User: The target is the iron-sulfur cluster assembly protein CyaY from Gammaproteobacteria.

Target sequence: MKDHEYHALVDAFFQYVEDTIDESYPDIDCERAGGILTLVFENKTKVILNKQEPLHQIWVATRENGYHFELQGEQWTDNRFGLEIKALLGKACSDQSGEPVTFP

Starting antibody Fv: VH: EVQLVQSGAEVKKPGSSVKVSCKASGYTFTSYFMHWVRQAPGQGLEWIGEIYPKKDYTKYNQKFKDRATLTVDKSTSTAYMELSSLRSEDTAVYYCARLPHQDLFDDEEVWGQGTLVTVSS VL: DIQMTQSPSSVSASVGDRVTITCKASQSINKYLAWYQQKPGKSPKLLIYKVPNLQSGVPSRFSDSGSGTDFTLTISSLQPEDFATYFCQQGLLEPATFGGGTKVEIK

The two are predicted to dock like this:
């Protein structure tokens, strides 16, 4: 995967996350700057998605854990736990917001 | 066993440059970030920057971006930090390190032994 | 950048004392804080990563509490080998940033 393909995929995914949050979960704030997407919850905890271009990964930090996602086929899968990124984000956002959150 | 072995102490004049080496062993050198951190006498730790050897990707603390240069020699598994336009306040111990990040799995955190750079006027 | 403010800058204590060191982040870093011990002339040594996890081989008298912005390292009963300088580090975002250090000295 070339670097420009990596950025195209990740930018589209970050936009999808932002759109989902903005449309459906108004109590969660999105902040985006320089390859970092930050979700800020009412309880002041965060979920942070960070581009790691040299590794072609998305690094995600939740309240509880960090995850390193790589593209496996068409899905971003964490390289240590095997979790799919949308499922992980849904669980973390649900836990930190106190409301059910999904990324279909 | 993972080891980082640095070059020896240096005494430099203001305005000159220094290049510190850091030889890595016991792991796949190209697969991990290498960080550079310094510590002035009696002071805290200050991050200089990082390099990912596989892609020669570098990122610098803004304070150092105009004077610091991080490089690697992949064939010898050696990282280098060069600091130019030295001043007396650059007197410090300089470390190479693998640092913990978001990772649950950082049992391979390791520091070099440090290189004292003394800049005397 | 995320600034780390560490206090106190030094503490004088006796063997057996309980010592606490605080570290405050300029913004929430969840649990992504590490604590290091550094003895004179030596490189830093990791004690605690992604609080409150103790690094292998670190005595259980070392512990951390906190999340978000406010963190406390505790040495429950100070031993002779614990006289050192201690640093916190946030591991959430680049650049990695460190507290100013706390020197624990013999009283």
């Amino acid at each position: 995967m070339k670097d420009h393909e990596y950025h195209a995929l990740v930018d589209a995914f970050f936009q999808y996350v932002e759109d989902t949050i903005d449309e459906s979960y108004p109590d969660i704030d999105c902040e985006r700057a320089g390859g970092i997407l930050t979700l800020v919850f009412e309880n002041k905890t965060k979920v942070i998605l960070n581009k790691q271009e040299p590794l072609h990964q998305i690094w995600v930090a939740t309240r509880e854990n960090g995850y390193h996602f790589e593209l496996q086929g068409e899905q971003w899968t964490d390289n240590r736990f095997g979790l799919e990124i949308k499922a992980l984000l849904g669980k973390a956002c649900s836990d930190q917001s106190g409301e059910p959150v999904t990324f279909p | 066993e993972v080891q980082l072995v640095q070059s020896g102490a240096e005494v430099k004049k203001p305005g000159s440059s220094v290049k510190v080496s850091c030889k890595a062993s016991g792991y796949t050198f190209t697969s991990y970030f290498m960080h550079w951190v310094r510590q002035a006498p009696g002071q805290g730790l200050e991050w200089i920057g990082e390099i990912y050897p596989k892609k020669d990707y570098t990122k610098y603390n803004q304070k150092f971006k105009d004077r610091a240069t991080l490089t690697v020699d992949k064939s010898t598994s050696t990282a280098y930090m060069e600091l130019s336009s030295l001043r007396s306040e650059d007197t410090a111990v300089y470390y190479c390190a693998r640092l913990p990040h978001q990772d649950l799995f950082d049992d391979e955190e390791v520091w070099g032994q440090g290189t004292l750079v003394t800049v005397s006027s | 950048d995320i600034q780390m403010t560490q206090s106190p800058s030094s503490v004088s204590a006796s063997v057996g004392d309980r010592v606490t060191i605080t570290c405050k982040a300029s913004q929430s870093i969840n649990k992504y804080l590490a604590w290091y011990q550094q003895k004179p002339g030596k490189s830093p040594k990791l004690l605690i990563y992604k609080v409150p996890n103790l690094q292998s081989g670190v005595p259980s008298r070392f512990s951390d509490s906190g999340s978000g912005t406010d963190f406390t390292l505790t040495i429950s009963s100070l031993q002779p080998e614990d006289f050192a300088t201690y640093f916190c580090q946030q591991g959430l975002l680049e650049p990695a940033t460190f507290g100013g250090g706390t020197k624990v000295e013999i009283k």

Expert: All structures and binding effects discussed here are computed predictions, not measurements.

User: Numbering each chain sequentially, what does light-chain p.Leu92Val + p.Glu94Pro do?

Expert: This variant ranks lower, so the starting design remains the baseline. In CDR-L3, Leu92 rests against target Ile48, while Glu94 only grazes target Gln52. Valine shortens the first side chain, proline restricts the backbone, and no reliable pose emerges. Neither mutation can be blamed separately.

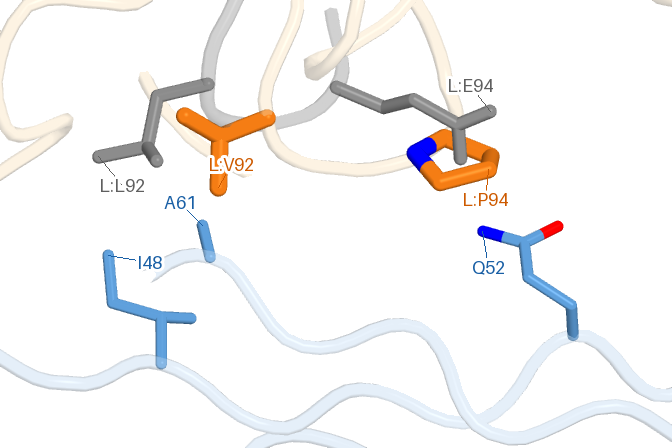
Light-chain p.Leu92Val + p.Glu94Pro, with old side chains gray, new ones orange, and target Ile48, Gln52 and Ala61 blue. Only one of the repeated predictions is pictured each time, with dashes for its possible hydrogen bonds; only those that persist from model to model count as bonds in the text.

User: What about heavy-chain p.Tyr52Phe + p.His101Glu with light-chain p.Glu94Pro?

Expert: The modelled interface improves, and all three mutations enter the baseline. Heavy-chain Phe52 covers target Pro54 and Leu55 as tyrosine does, so that packing needs no hydroxyl. Heavy-chain Glu101 gives up histidine's contact with target Trp59. Light-chain Pro94 brushes target Asn50, and its neighbour Leu93 gains packing against target Ile48. Proline may help shape that loop, but its contribution is not isolated.

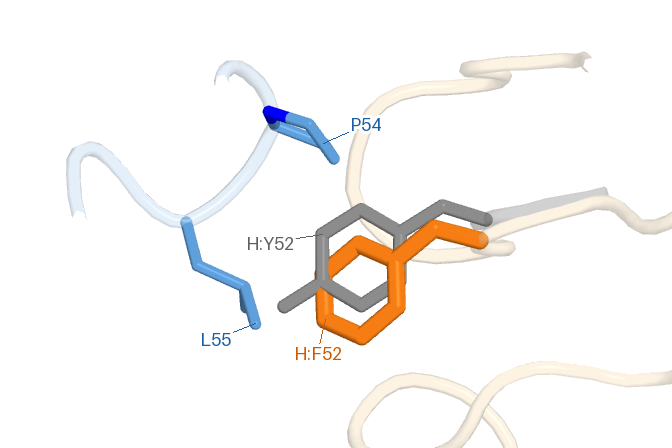
Heavy-chain p.Tyr52Phe beside target Pro54 and Leu55.

User: How does light-chain p.Asn30Thr fare?

Expert: It ranks far lower and is dropped. Asn30 in CDR-L1 hydrogen-bonds to the backbone of target Lys46 and Thr62 and lies against Arg63. With threonine, the complex cannot be placed confidently. A single hydroxyl probably cannot replace an amide that reaches two backbone sites.

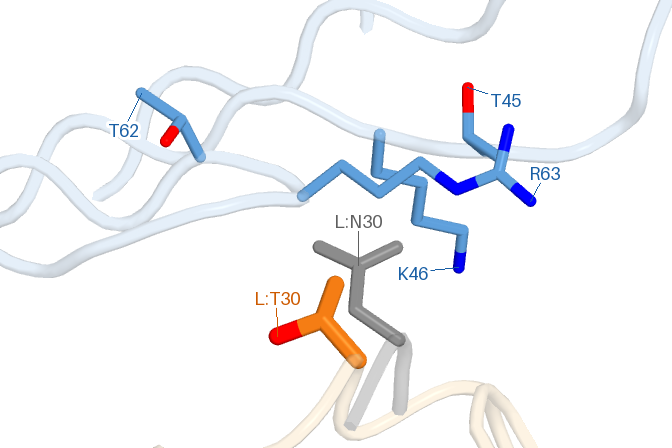
Light-chain p.Asn30Thr with target Lys46, Thr62 and Arg63.

User: And heavy-chain p.Lys55Arg?

Expert: That is far inferior by the score, so lysine stays. From CDR-H2, Lys55 forms a salt bridge with target Asp3, touches Pro54 and hydrogen-bonds to His56. Arginine keeps the charge but yields no dependable pose, suggesting that its broader tip does not fit this arrangement.

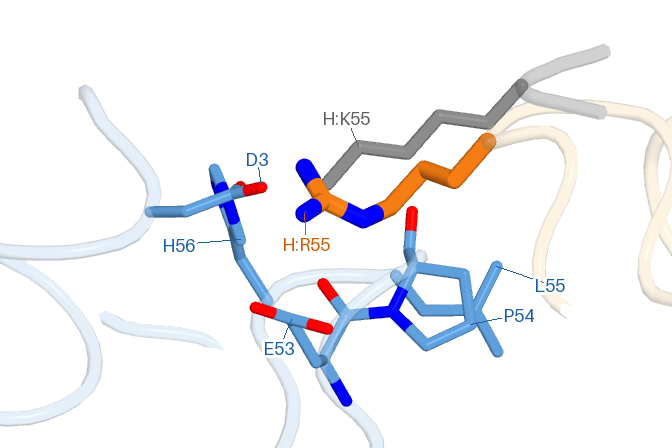
Heavy-chain p.Lys55Arg overlaid on the baseline pose, near target Asp3, Pro54 and His56.

User: What happens with heavy-chain p.Phe33Lys + p.Leu104Asp and light-chain p.Ser28Arg?

Expert: The modelled interface deteriorates sharply, and the baseline stands. There, heavy-chain Phe33 meets target Pro54 and Trp59, heavy-chain Leu104 meets target Asn65, and light-chain Ser28 hydrogen-bonds to target Lys44 and Lys46. The variant has no trustworthy pose. Placing charges at packed positions may be costly, though the three effects cannot be separated.

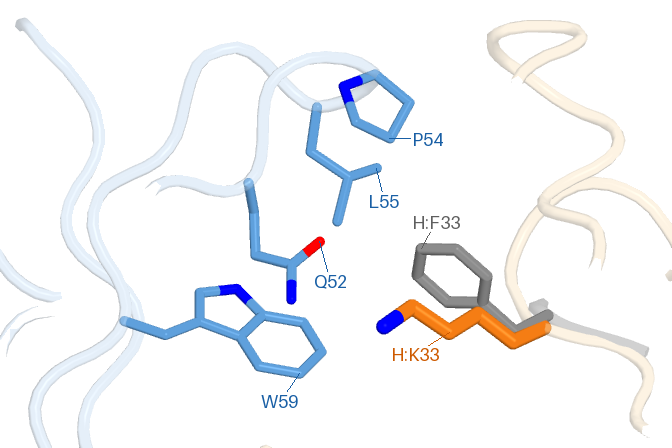
Heavy-chain p.Phe33Lys overlaid on the baseline pose, near target Pro54, Leu55 and Trp59.

User: What does heavy-chain p.Phe105Tyr do?

Expert: It ranks higher and becomes the baseline. This CDR-H3 ring lies against target Arg80 in both designs, and tyrosine adds a hydrogen bond to that residue. A ring with a polar tip plausibly suits this polar part of the target better.

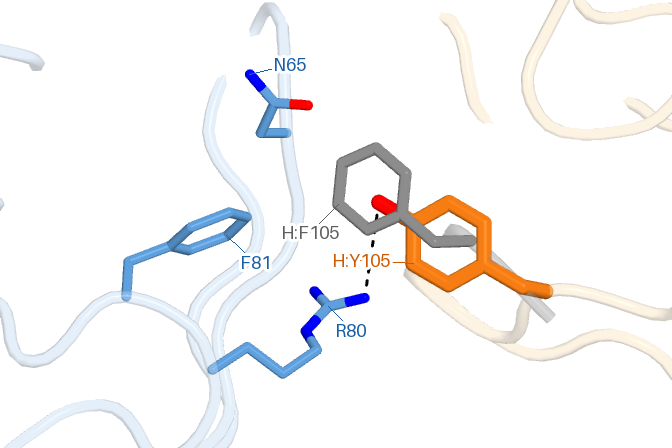
Heavy-chain p.Phe105Tyr with target Asn65, Arg80 and Phe81.

User: And light-chain p.Leu92Val on its own?

Expert: This variant is superior by the score and is carried forward. Valine preserves the hydrophobic contact with target Ile48, while light-chain Leu93 loses contact with target Ile36, so the contacts do not explain the gain. The baseline now holds both mutations of the first variant, suggesting that their effect depends on the accompanying heavy-chain sequence.

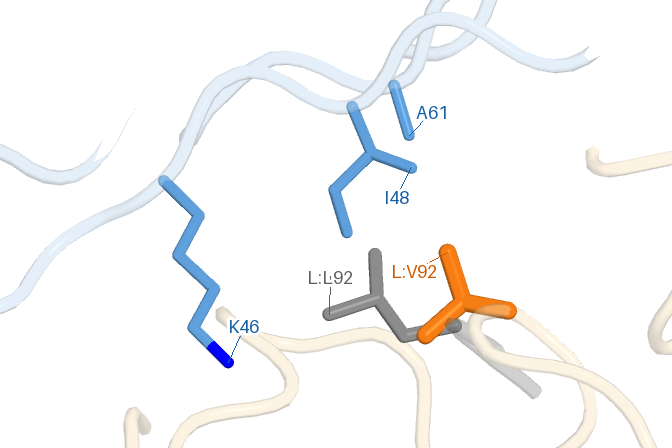
Light-chain p.Leu92Val with target Lys46, Ile48 and Ala61.

User: What if heavy-chain p.Tyr105Phe now restores phenylalanine?

Expert: The design ranks far lower, so tyrosine remains. In this baseline, Tyr105 hydrogen-bonds to the backbone of target His68 and sits against His68 and Arg80. Phenylalanine keeps only the Arg80 contact, the pose shifts, and light-chain Pro94 loses its packing with target Ile36. The hydroxyl appears to help orient the whole antibody.

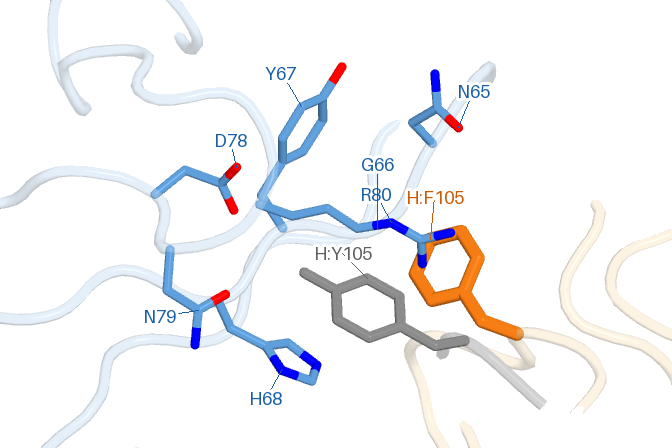
Heavy-chain p.Tyr105Phe with target Tyr67, His68 and Arg80.

User: How about heavy-chain p.Phe52Tyr + p.Asp107Tyr with light-chain p.Pro94Leu?

Expert: The combination is far inferior by the score and is set aside. In the baseline, heavy-chain Phe52 covers target Pro54 and Leu55, heavy-chain Asp107 has no consistent target contact, and light-chain Pro94 touches target Ile36. The variant's pose is uncertain. Added bulk or the loss of proline's rigidity could be responsible.

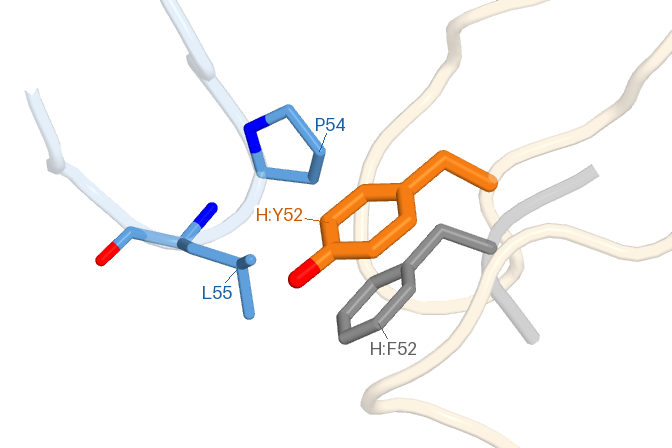
Heavy-chain p.Phe52Tyr overlaid on the baseline pose, beside target Pro54 and Leu55.

User: What comes of light-chain p.Asn30Ile?

Expert: The modelled interface deteriorates greatly, and asparagine is kept. Isoleucine's branched, nonpolar side chain cannot hydrogen-bond to the backbone of target Lys46 and Thr62, which may be why no convincing pose appears.

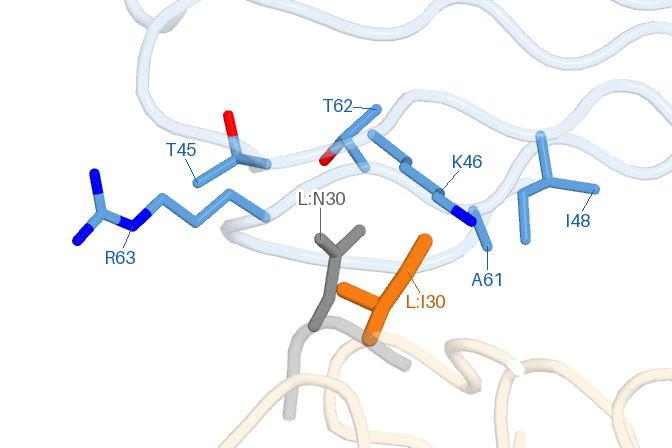
Light-chain p.Asn30Ile with target Lys46, Thr62 and Arg63.

User: And heavy-chain p.Phe52Tyr + p.Leu104Glu with light-chain p.Pro94Leu?

Expert: This ranks far lower, leaving the baseline unchanged. Heavy-chain Leu104 there nestles against target Ala61 and Gly66, which offer glutamate no compensating charge. That could explain the lack of a reliable pose, but the other two mutations also occur together in an earlier low-ranking variant.

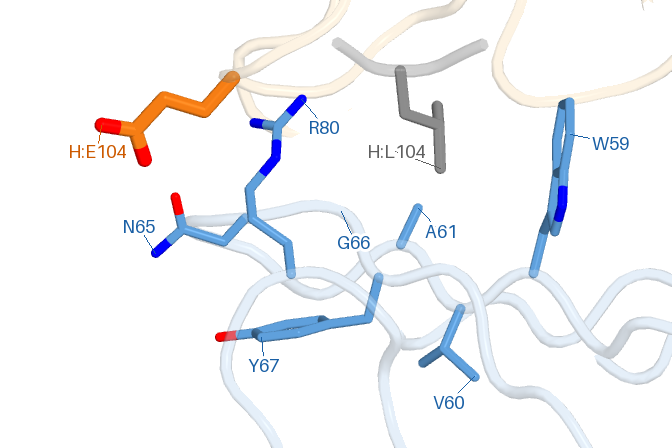
Heavy-chain p.Leu104Glu overlaid on the baseline pose, near target Ala61, Asn65 and Gly66.

User: What is the effect of heavy-chain p.Asp103Leu?

Expert: By the score it is far inferior, so aspartate stays. Asp103 in CDR-H3 hydrogen-bonds to target His68 through its own backbone. Leucine could in principle do the same, so this contact alone does not explain why the pose becomes uncertain. Aspartate may help maintain the loop's shape.

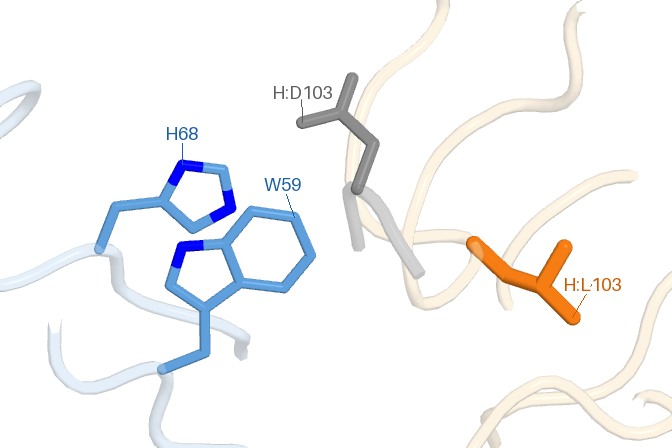
Heavy-chain p.Asp103Leu overlaid on the baseline pose, near target Trp59 and His68.

User: How does light-chain p.Asn30His compare?

Expert: It ranks far lower and is discarded. Histidine can form hydrogen bonds, yet it gives no dependable pose. Its ring probably cannot match asparagine's fit against the backbone of target Lys46 and Thr62, so polarity alone seems insufficient.

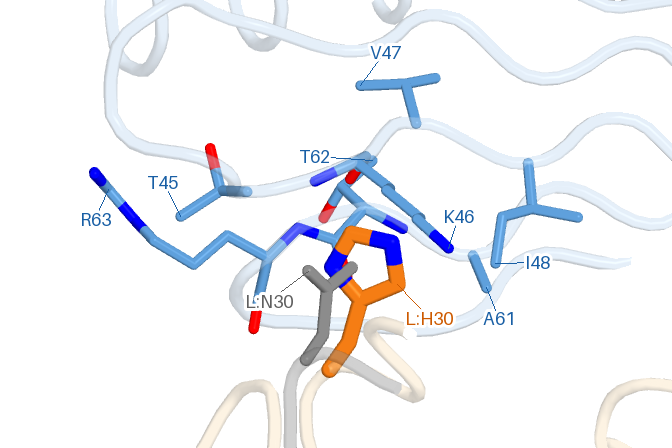
Light-chain p.Asn30His overlaid on the baseline pose, near target Lys46, Thr62 and Arg63.

User: What about heavy-chain p.Leu104Trp with light-chain p.Ser28Tyr + p.Lys31Arg?

Expert: The modelled interface deteriorates severely, and none is kept. In the baseline, light-chain Ser28 hydrogen-bonds to target Lys44 and Lys46, light-chain Lys31 forms a salt bridge with target Glu64, and heavy-chain Leu104 meets target Ala61 and Gly66. Every replacement is larger, so crowding may explain the unresolved pose, though its source is unclear.

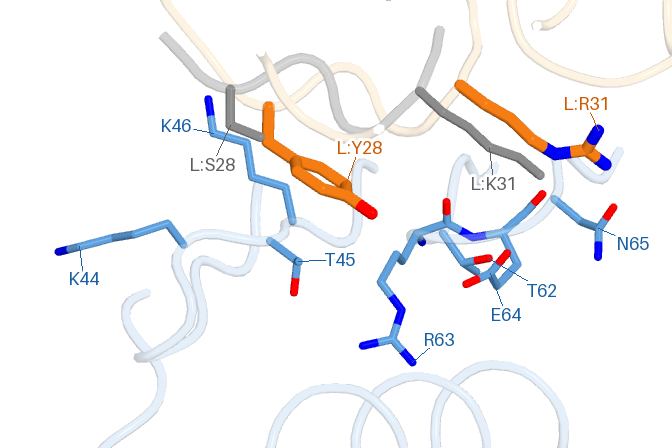
Light-chain p.Ser28Tyr + p.Lys31Arg overlaid on the baseline pose, near target Lys44, Lys46 and Glu64.

User: And heavy-chain p.Phe33Tyr + p.Tyr105Phe with light-chain p.Asn30His?

Expert: This variant is far inferior by the score, and the baseline holds. No reliable pose emerges. The latter two mutations each rank far lower alone, probably through lost hydrogen bonds to the target backbone. Little can therefore be inferred about adding a hydroxyl to heavy-chain Phe33, which rests on target Pro54.

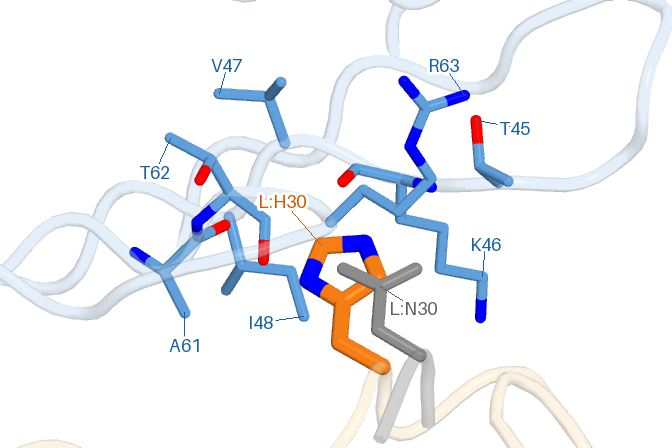
Light-chain p.Asn30His from this combination, overlaid on the baseline pose near target Lys46, Thr62 and Arg63.

User: What does heavy-chain p.Phe52Tyr do with light-chain p.Pro52Gly?

Expert: The pair ranks higher, and both join the baseline. Heavy-chain Tyr52 retains the packing against target Pro54 and Leu55. Light-chain position 52, in CDR-L2, has no stable target contact before or after, so the contacts leave the gain unexplained. Glycine might relax that loop, but neither mutation is tested alone.

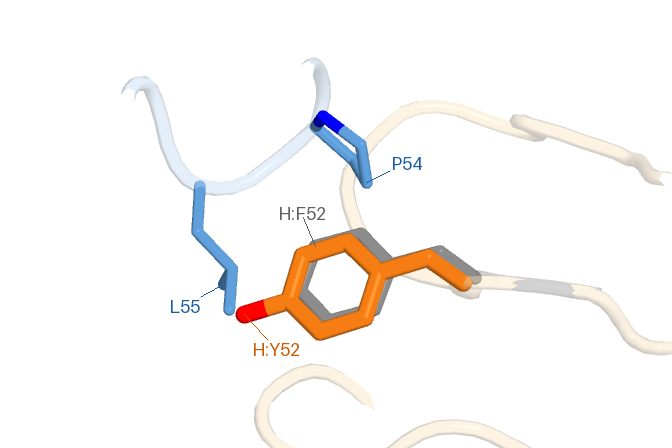
Heavy-chain p.Phe52Tyr beside target Pro54 and Leu55.

User: How does heavy-chain p.Asp103Val fare?

Expert: The modelled interface deteriorates steeply, so aspartate is retained. Asp103 now touches target Gly66 and hydrogen-bonds to His68. Valine leaves the pose uncertain, as leucine does, suggesting that a nonpolar side chain suits this position poorly.

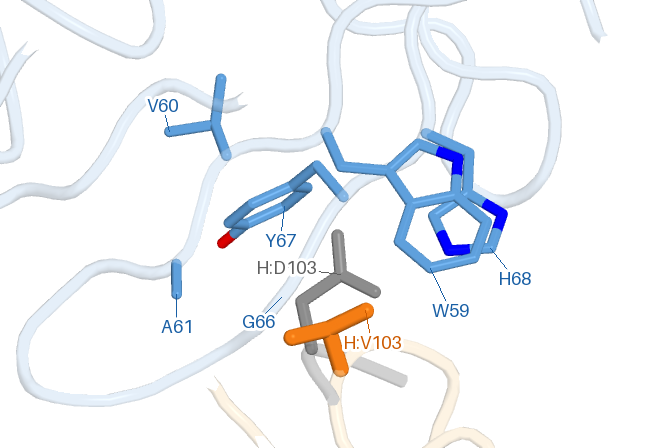
Heavy-chain p.Asp103Val overlaid on the baseline pose, near target Trp59, Gly66 and His68.

User: What about heavy-chain p.Tyr52Phe + p.Asp103Met with light-chain p.Ser28Met?

Expert: It ranks far lower and is not adopted. Heavy-chain Phe52 still covers target Pro54 and Leu55. Heavy-chain Met103 lies against target Trp59, Ala61 and Gly66 and forms a backbone-to-backbone hydrogen bond with Gly66, but the His68 bond disappears. Light-chain Met28 trades serine's hydrogen bonds for packing along target Lys44, Thr45 and Lys46, while light-chain Leu93 regains target Ile36. The extra packing may not repay the lost polar contacts, although no single cause is isolated.

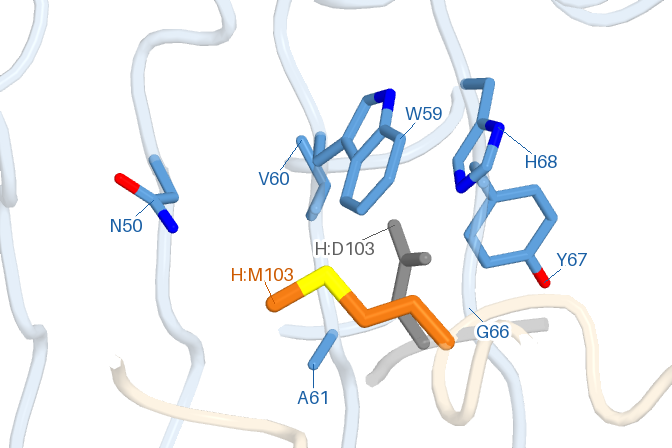
Heavy-chain p.Asp103Met with target Trp59, Ala61, Gly66 and His68.

User: Which design is best overall?

Expert: The current baseline, which ranks far higher than the start and has a confidently predicted interface. It carries heavy-chain p.His101Glu + p.Phe105Tyr and light-chain p.Pro52Gly + p.Leu92Val + p.Glu94Pro.

Its sequence: VH: EVQLVQSGAEVKKPGSSVKVSCKASGYTFTSYFMHWVRQAPGQGLEWIGEIYPKKDYTKYNQKFKDRATLTVDKSTSTAYMELSSLRSEDTAVYYCARLPEQDLYDDEEVWGQGTLVTVSS VL: DIQMTQSPSSVSASVGDRVTITCKASQSINKYLAWYQQKPGKSPKLLIYKVGNLQSGVPSRFSDSGSGTDFTLTISSLQPEDFATYFCQQGVLPPATFGGGTKVEIK

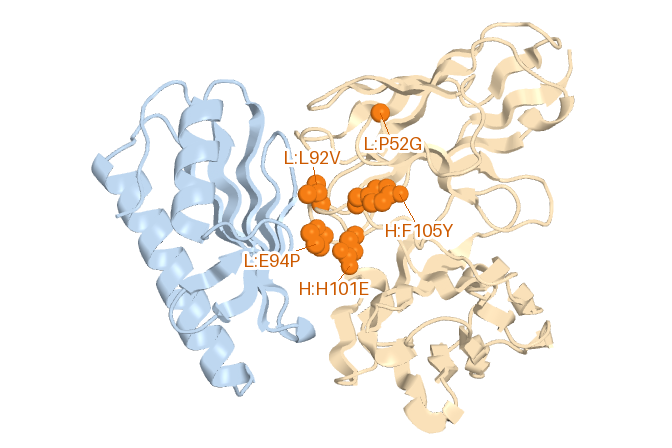
The whole final complex, with the target pale blue, the antibody pale orange and side chains that differ from the start as orange spheres.

User: What does this target want from a binder?

Expert: The predictions favor compact hydrophobic packing alongside precisely fitted polar contacts. Heavy-chain aromatics Phe33, Tyr52 and Tyr57 gather around target Pro54, while heavy-chain Lys55 pairs with target Asp3. In CDR-H3, Glu101 and Gln102 meet target Trp59 in the final model, with aspartate favored at 103 near target His68 and tyrosine at 105 near target Arg80.

On the light-chain side, the predictions favor small polar Ser28 and Asn30 against the target backbone, and nonpolar Val92, Leu93 and Pro94 over target Ile48 and Ile36.

Single mutations argue against replacing light-chain Asn30, swapping heavy-chain Lys55 for arginine, making heavy-chain Asp103 nonpolar or removing the hydroxyl of heavy-chain Tyr105. More tentatively, combined variants argue against charge at heavy-chain positions 33 and 104, and against bulk at heavy-chain 104 or light-chain 28.